# Editing a nanobody against holo-[acyl-carrier-protein] synthase

A helix-borne phenylalanine stands out among the arginines, lysine and acidic side chains at one site on holo-[acyl-carrier-protein] synthase from Azoarcus sp. This site was the target of a 112-residue nanobody. All structures were generated by a model, and every binding effect was predicted from them rather than measured.

Target sequence: MIHGIGTDIVHIARIRTSLERHGERFAERILAESEREAWRASRDPARFLAKRFAAKEAFGKALGTGVAVPATLHAVAVDHDALGKPLYRYGDGLQTYLDDRRLNAHLSLTDENDYVVAFAVIETR

Starting nanobody: EVQLVESGGGLVQAGGSLRLSCVASGIDELSFYKAWYRQPPGNERDWVATITFSSIYYADSVKGRFTVSRDNAKNTLYLQMNSLEPEDTATYYCWDLIYDIWGQGTLVTVSS

Co-folded model of the target and the binder:
Amino acid sequence: MIHGIGTDIVHIARIRTSLERHGERFAERILAESEREAWRASRDPARFLAKRFAAKEAFGKALGTGVAVPATLHAVAVDHDALGKPLYRYGDGLQTYLDDRRLNAHLSLTDENDYVVAFAVIETR
Amino acid sequence: EVQLVESGGGLVQAGGSLRLSCVASGIDELSFYKAWYRQPPGNERDWVATITFSSIYYADSVKGRFTVSRDNAKNTLYLQMNSLEPEDTATYYCWDLIYDIWGQGTLVTVSS
């Protein structure tokens, strides 16, 4: 059963401008600890951040809380499976919250030139 | 120095309206992730609303009554509060993501 859906679109230039003005502090506010090494290695740091921000916004919308406790920017991370598909990973508190409610989330990401789109579906098991 | 200053609080009767302001100084307009929180007397600080460059979210208790907006030219975040109820009585704070700072708060008292 569908618990919720969320979509988000991010203009990469807005992320790039914020990153230029605020440096790594901006990235650290968006990225979970587990995501920071990959970000530092990225060939396009602004696009990387835009994808992560959009995915986390979409998750918060799908969950119904927005990006707020328990689904904070640091509590939600993006990872990839063996086939390279994007998926969500969670900090312990958020993982427990989702397990208690039997919630599973799915992520789809795409980007084109100037924009990133994220789509999240949260379902009950 | 980086500061947030809330204003616009006051005493209002139930059903009334107020608009709160949060003026930022020492912060540029590109801080696009801001929030409103409130602390009712004798209670913990509760989330009210968040604004990003792409989305606005509201707590269930305020949806349809409160509206967040911003004026980037004035470096100001607004909270328009309509149909106020006594349970909206609280000190209202704004918060900035980039600097992780809070304002001093502005008191809103809603009387029956």

Numbering runs sequentially along each chain, without an antibody scheme. Edits always refer to the binder, and each mutant was built on and compared with the reference, the best design up to that point.

## Phe53 to Leu

The binder's Phe53, in CDR2, lay against the target's Arg14 and Phe53. The leucine mutant was predicted to associate less readily than the reference and was discarded. It could not be placed reliably, perhaps because this version of the interface needed the broad aromatic ring.

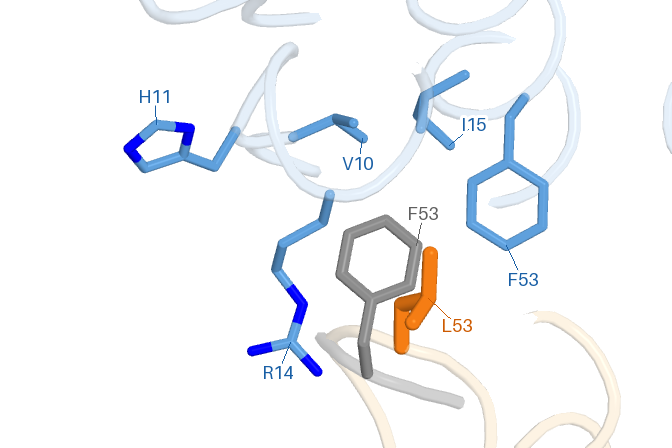
Phe53 to Leu, overlaid on the reference pose near target Arg14, Ile15 and Phe53, with the old side chain gray, the new one orange and target residues blue. Dashes in these pictures mark polar contacts in a single prediction; the text follows the consensus of the predictions, so the two can differ.

## Ile98 to Glu

Ile98, in CDR3, packed against target Phe26. Glutamate brought a predicted gain in affinity, and this mutant became the reference. Glu98 hydrogen-bonded to target Ser18, rested against Ser18 and His22, and made backbone hydrogen bonds with His22 and Arg29. Binder Tyr99 also gained a hydrogen bond to target Arg21. An acidic side chain probably suited this polar, arginine-rich surface better than a hydrocarbon.

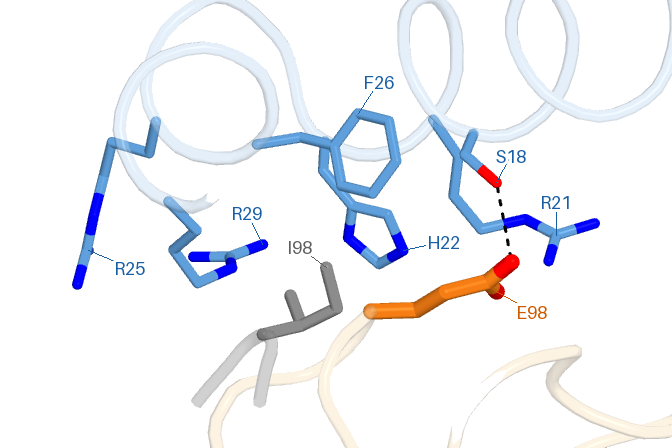
Ile98 to Glu, with target Ser18, Arg21, His22, Phe26 and Arg29.

## Phe32 to Met, Phe53 to Trp and Glu98 to Asn

Phe32, in CDR1, touched the target's Ile15, Phe26 and Phe53, while binder Phe53 met target Arg14 and Glu98 held target Ser18. Under the three edits, computed affinity fell sharply. No dependable complex emerged, and added bulk, lost aromatic packing and lost charge could not be separated as causes.

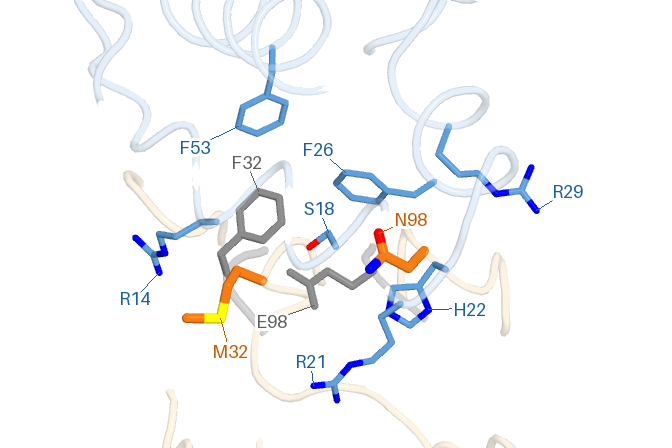
Glu98 to Asn and Phe32 to Met, with target Arg14, Ser18, Phe26 and Phe53.

## Phe32 to Ile and Phe53 to Leu

The same two phenylalanines, covering the target's hydrophobic patch and Arg14, were exchanged for smaller aliphatic residues. Predicted binding was better, and both edits were carried forward. Ile32 packed against target Arg14, Phe26 and Phe53, Leu53 stayed on Arg14, and Glu98 gained a salt bridge to that arginine. Smaller side chains may have let Arg14 settle against the binder. Leu53 had fared worse alone, so its effect apparently depended on Ile32, Glu98 or both.

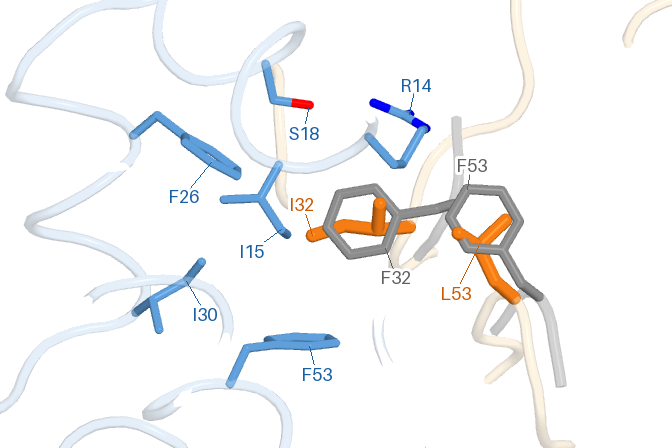
Phe32 to Ile and Phe53 to Leu, with target Arg14, Ile15, Phe26 and Phe53.

## Tyr99 to Leu

Tyr99, in CDR3, rested on target His22. The leucine mutant was expected to associate far less readily than the reference. Its position on the target was uncertain, plausibly because leucine offered this polar helix neither a flat ring nor a hydroxyl.

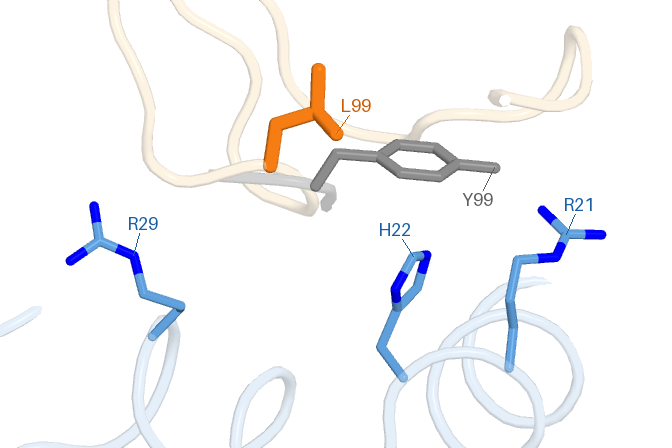
Tyr99 to Leu, with target Arg21, His22 and Arg29.

## Leu53 to Ile

Leu53 packed against target Arg14. Its isomer gave a predicted loss of affinity and was set aside. Ile53 still touched Arg14, so the contacts did not explain the difference.

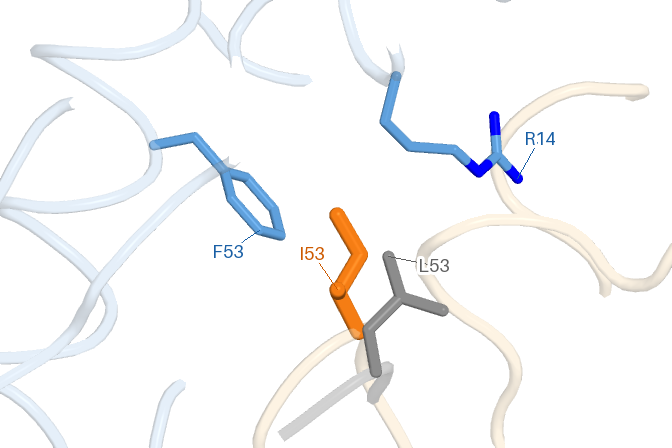
Leu53 to Ile, with target Arg14 and Phe53.

## Leu97 to Val and Asp100 to Pro

In CDR3, Leu97 touched target Phe26 and made a backbone hydrogen bond with target Arg29, against which Asp100 also lay. Modelled affinity dropped steeply, leaving no credible bound arrangement. Valine may have been too short, or proline may have distorted the loop while removing a charge beside the arginine.

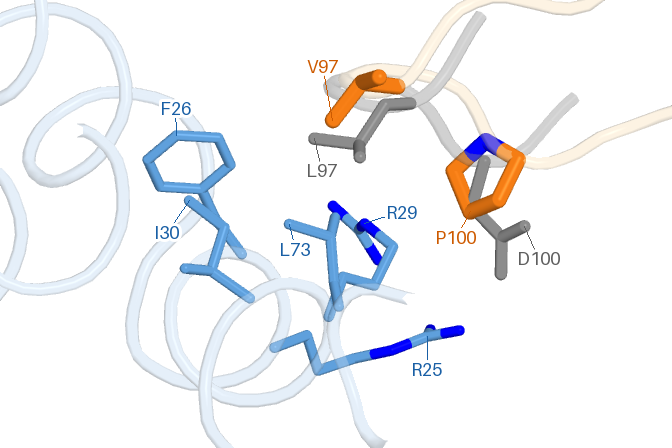
Leu97 to Val and Asp100 to Pro, overlaid on the reference pose near target Phe26, Arg29 and Leu73.

## Asp28 to Pro, Ser54 to Thr and Ser55 to Gly

Asp28, in CDR1, formed a salt bridge with target Arg21. In CDR2, Ser54 and Ser55 hydrogen-bonded to target Asp8 and Lys61, respectively. Binding was predicted to improve, and the triple mutant became the reference.

Thr54 now hydrogen-bonded to target Asp8, Glu57 and Lys61, while Pro28 only grazed Arg21 and Gly55 only grazed Glu57. Binder Glu29 gained packing on target Arg14, and Tyr99 on Arg21. A hydroxyl can both donate and accept hydrogen bonds, which probably suited the mixed charges around Thr54, although no edit could be credited alone.

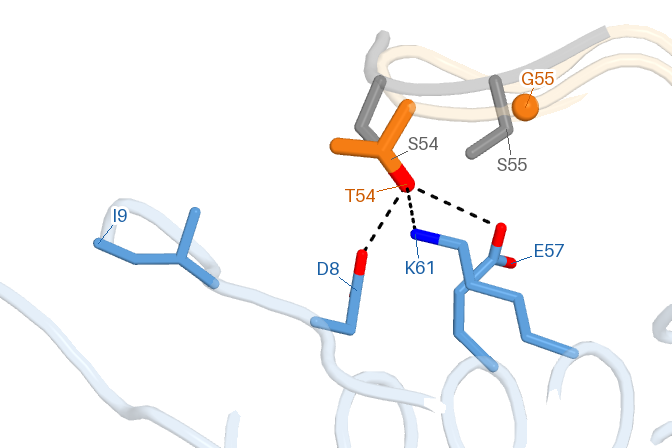
Ser54 to Thr and Ser55 to Gly, with target Asp8, Glu57 and Lys61.

## Glu98 to Val

Glu98 paired with target Arg14, hydrogen-bonded to Ser18 and packed on Phe26. With valine, predicted association was far poorer, and no convincing complex was found. Like the original isoleucine, valine lacked the carboxylate, which suggested that polar bonding mattered more here than hydrophobic contact.

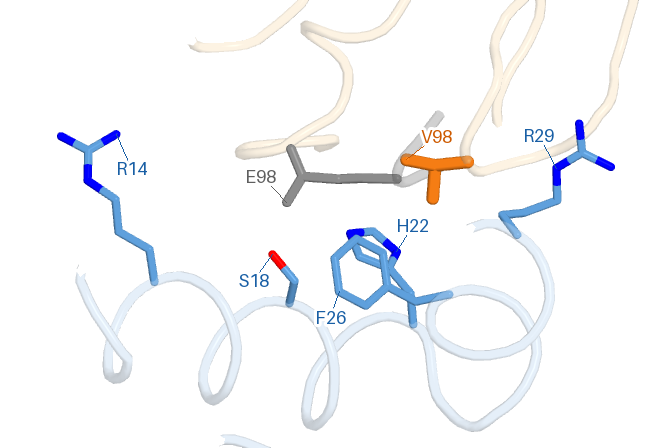
Glu98 to Val, with target Arg14, Ser18, Phe26 and Arg29.

## Tyr57 to Gln and Asp100 to Gln

Tyr57, in CDR2, hydrogen-bonded to target Glu57 and lay across Lys61, Thr65 and Gly66. Asp100 formed a salt bridge with target Arg29. The two glutamines caused a large predicted loss of affinity, and the binding mode became uncertain. Losing either the ring's broad contact or the charge pair could have been responsible.

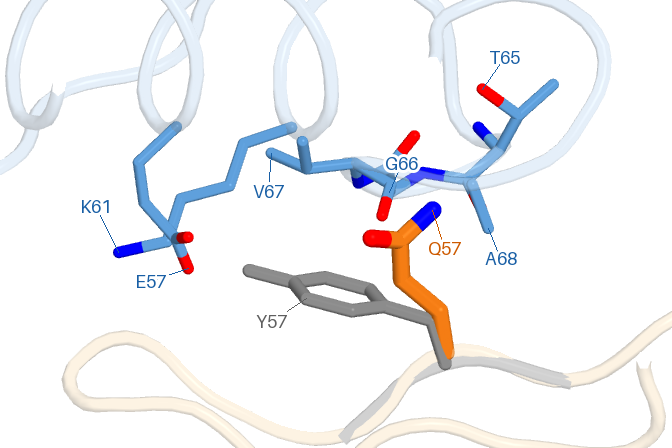
Tyr57 to Gln, overlaid on the reference pose near target Glu57, Lys61, Thr65 and Gly66.

## Tyr33 to Leu and Lys34 to Leu

In CDR1, Tyr33 hydrogen-bonded to the backbone of target Val67 and packed on Val67 and Leu73, whereas Lys34 had no lasting target contact. Computed affinity hardly moved, and the reference was kept. Leu33 only brushed Leu73, but binder Leu97 shifted from target Phe26 onto Leu73. Such repacking may have offset the lost tyrosine contacts.

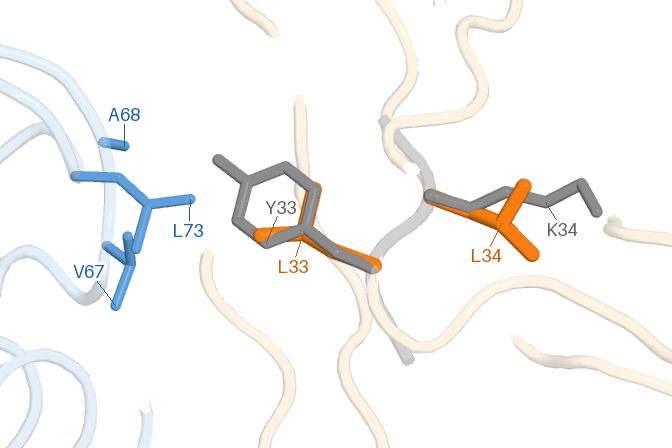
Tyr33 to Leu and Lys34 to Leu, with target Val67, Ala68 and Leu73.

## Pro28 to Leu, Tyr33 to Asp and Tyr57 to Arg

Pro28 scarcely reached target Arg21, while the two tyrosines covered the target loop from Thr65 to Val67. Predicted binding was much worse, with no reliable placement. Aspartate beside hydrophobic residues and arginine beside target Lys61 were both plausible liabilities, but neither was tested alone.

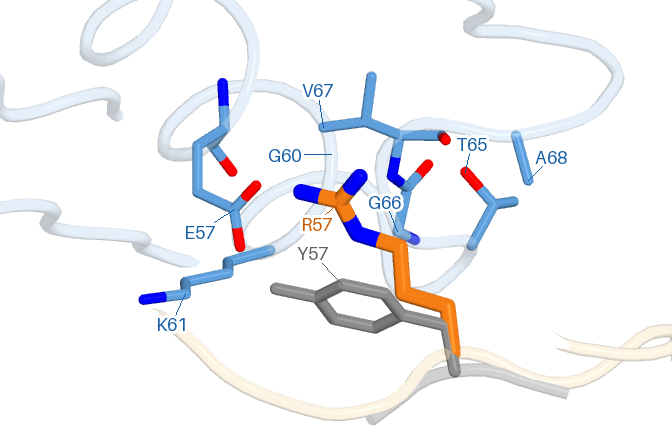
Tyr57 to Arg, overlaid on the reference pose near target Glu57, Lys61 and Gly66.

## Thr52 to Asn

Thr52, in CDR2, both packed against and hydrogen-bonded to target Glu57. The asparagine mutant was predicted to associate much less readily and adopted no well-defined pose. Asparagine can also donate hydrogen bonds, so threonine's compact shape and hydroxyl position probably mattered more than polarity alone.

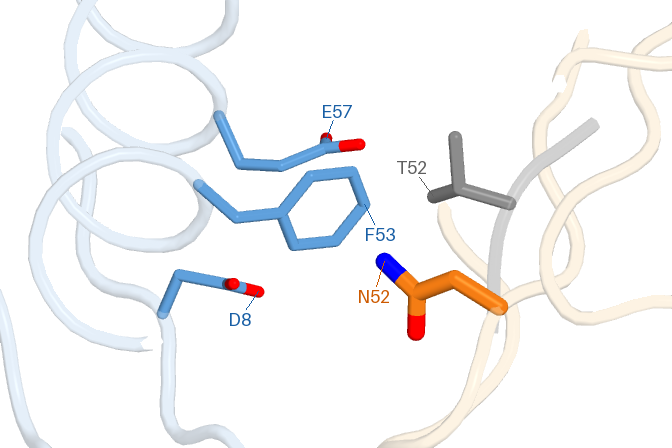
Thr52 to Asn, with target Asp8, Phe53 and Glu57.

## Tyr99 to Phe

Tyr99 by now hydrogen-bonded to target Arg21 and packed on Arg21 and His22. Removing its hydroxyl produced a large loss in predicted affinity. Phe99 kept only the His22 contact, and new bonds from Glu98 to Arg21 and His22 evidently did not compensate. Together with the leucine mutant, this suggested that the hydroxyl was needed and a ring alone was insufficient.

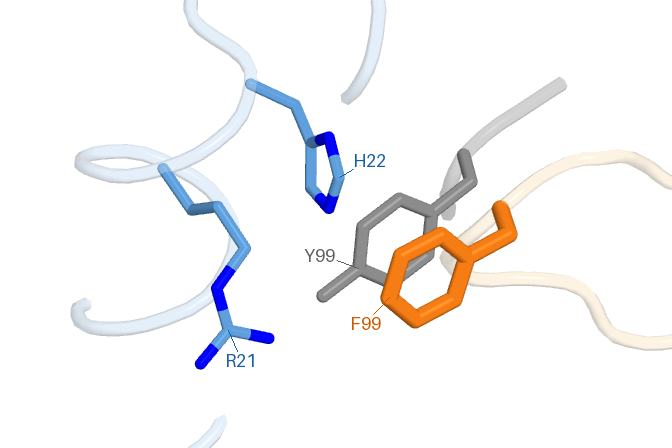
Tyr99 to Phe, with target Arg21 and His22.

## Lys34 to Leu and Ile56 to Thr

Neither Lys34 nor Ile56, in CDR2, touched the target consistently. Modelled affinity stayed about level, and the reference stood. The replacements also made no persistent contact, which probably explained the tolerance, although a few contacts shifted elsewhere.

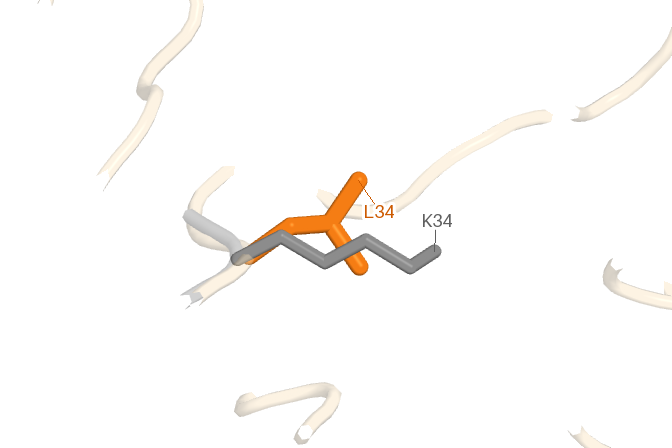
Lys34 to Leu, with no target residue near enough to be drawn.

## Pro28 to Leu, Glu29 to Gly and Tyr99 to Arg

Pro28 lay at the fringe of target Arg21, Glu29 in CDR1 formed salt bridges with Arg14 and Arg21, and Tyr99 held Arg21 and His22. Binding was predicted to be far worse, and the complex could not be modelled with confidence. Removing an acid and adding a base probably clashed with this positive surface, though the individual contributions were unresolved.

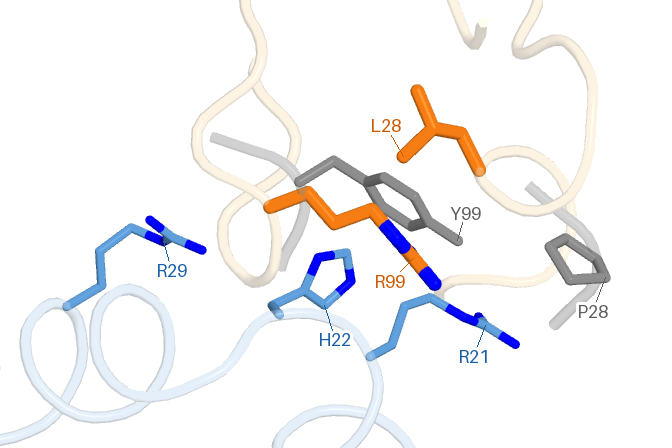
Tyr99 to Arg and Pro28 to Leu, overlaid on the reference pose near target Arg21, His22 and Arg29.

## Tyr33 to Leu and Ile56 to Thr

Tyr33 contacted target Val67 and Leu73, while Ile56 had no steady partner. The mutant was expected to associate about as readily as the reference and was not adopted. Leu33 made only marginal contact with target Phe53, binder Leu97 again moved onto target Leu73, and Ile32 gained target Ile15. Neighbouring hydrophobic residues seemed able to make up for the tyrosine.

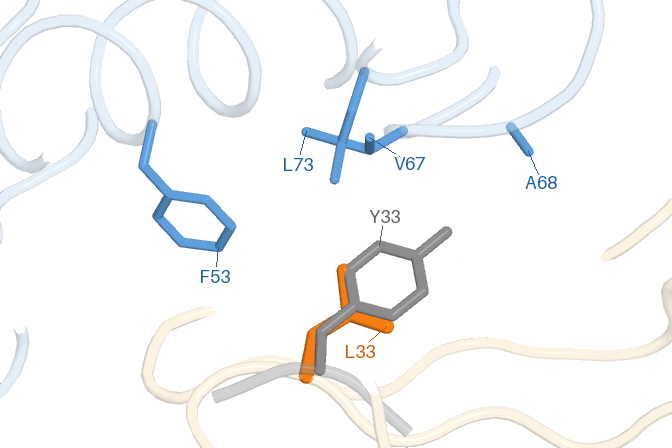
Tyr33 to Leu, with target Phe53, Val67 and Leu73.

## The final design and what the target favored

The best design carried Asp28 to Pro, Phe32 to Ile, Phe53 to Leu, Ser54 to Thr, Ser55 to Gly and Ile98 to Glu. It was predicted to bind far better than the starting nanobody, although confidence in its interface was only moderate.

Final nanobody: EVQLVESGGGLVQAGGSLRLSCVASGIPELSIYKAWYRQPPGNERDWVATITLTGIYYADSVKGRFTVSRDNAKNTLYLQMNSLEPEDTATYYCWDLEYDIWGQGTLVTVSS

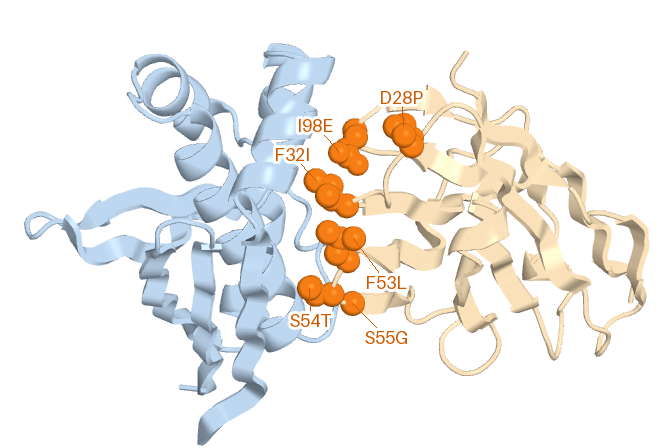
The final complex, with the target pale blue, the binder pale orange and side chains that differ from the start shown as orange spheres.

The predictions favored acids facing the target's arginines, with binder Glu98 against Arg14, Glu29 against Arg14 and Arg21, and Asp100 against Arg29. Only Glu98 was tested alone. They also favored well-placed hydroxyls, with Tyr99 at target Arg21 and Thr52, Thr54 and Tyr57 at the target's Asp8, Glu57 and Lys61 cluster. Between these polar regions, aliphatic Ile32 and Leu97 covered target Phe26, and leucine was preferred to isoleucine at binder position 53. Binder positions 33, 34 and 56 tolerated some change without predicted benefit.

The clearest edits to avoid, on these predictions, were a hydrophobic residue at binder position 98, loss of the Tyr99 hydroxyl and asparagine at position 52. Replacing Tyr57 or Asp100, or adding arginine near the target's basic residues, also appeared unfavorable, though only in combination with other edits.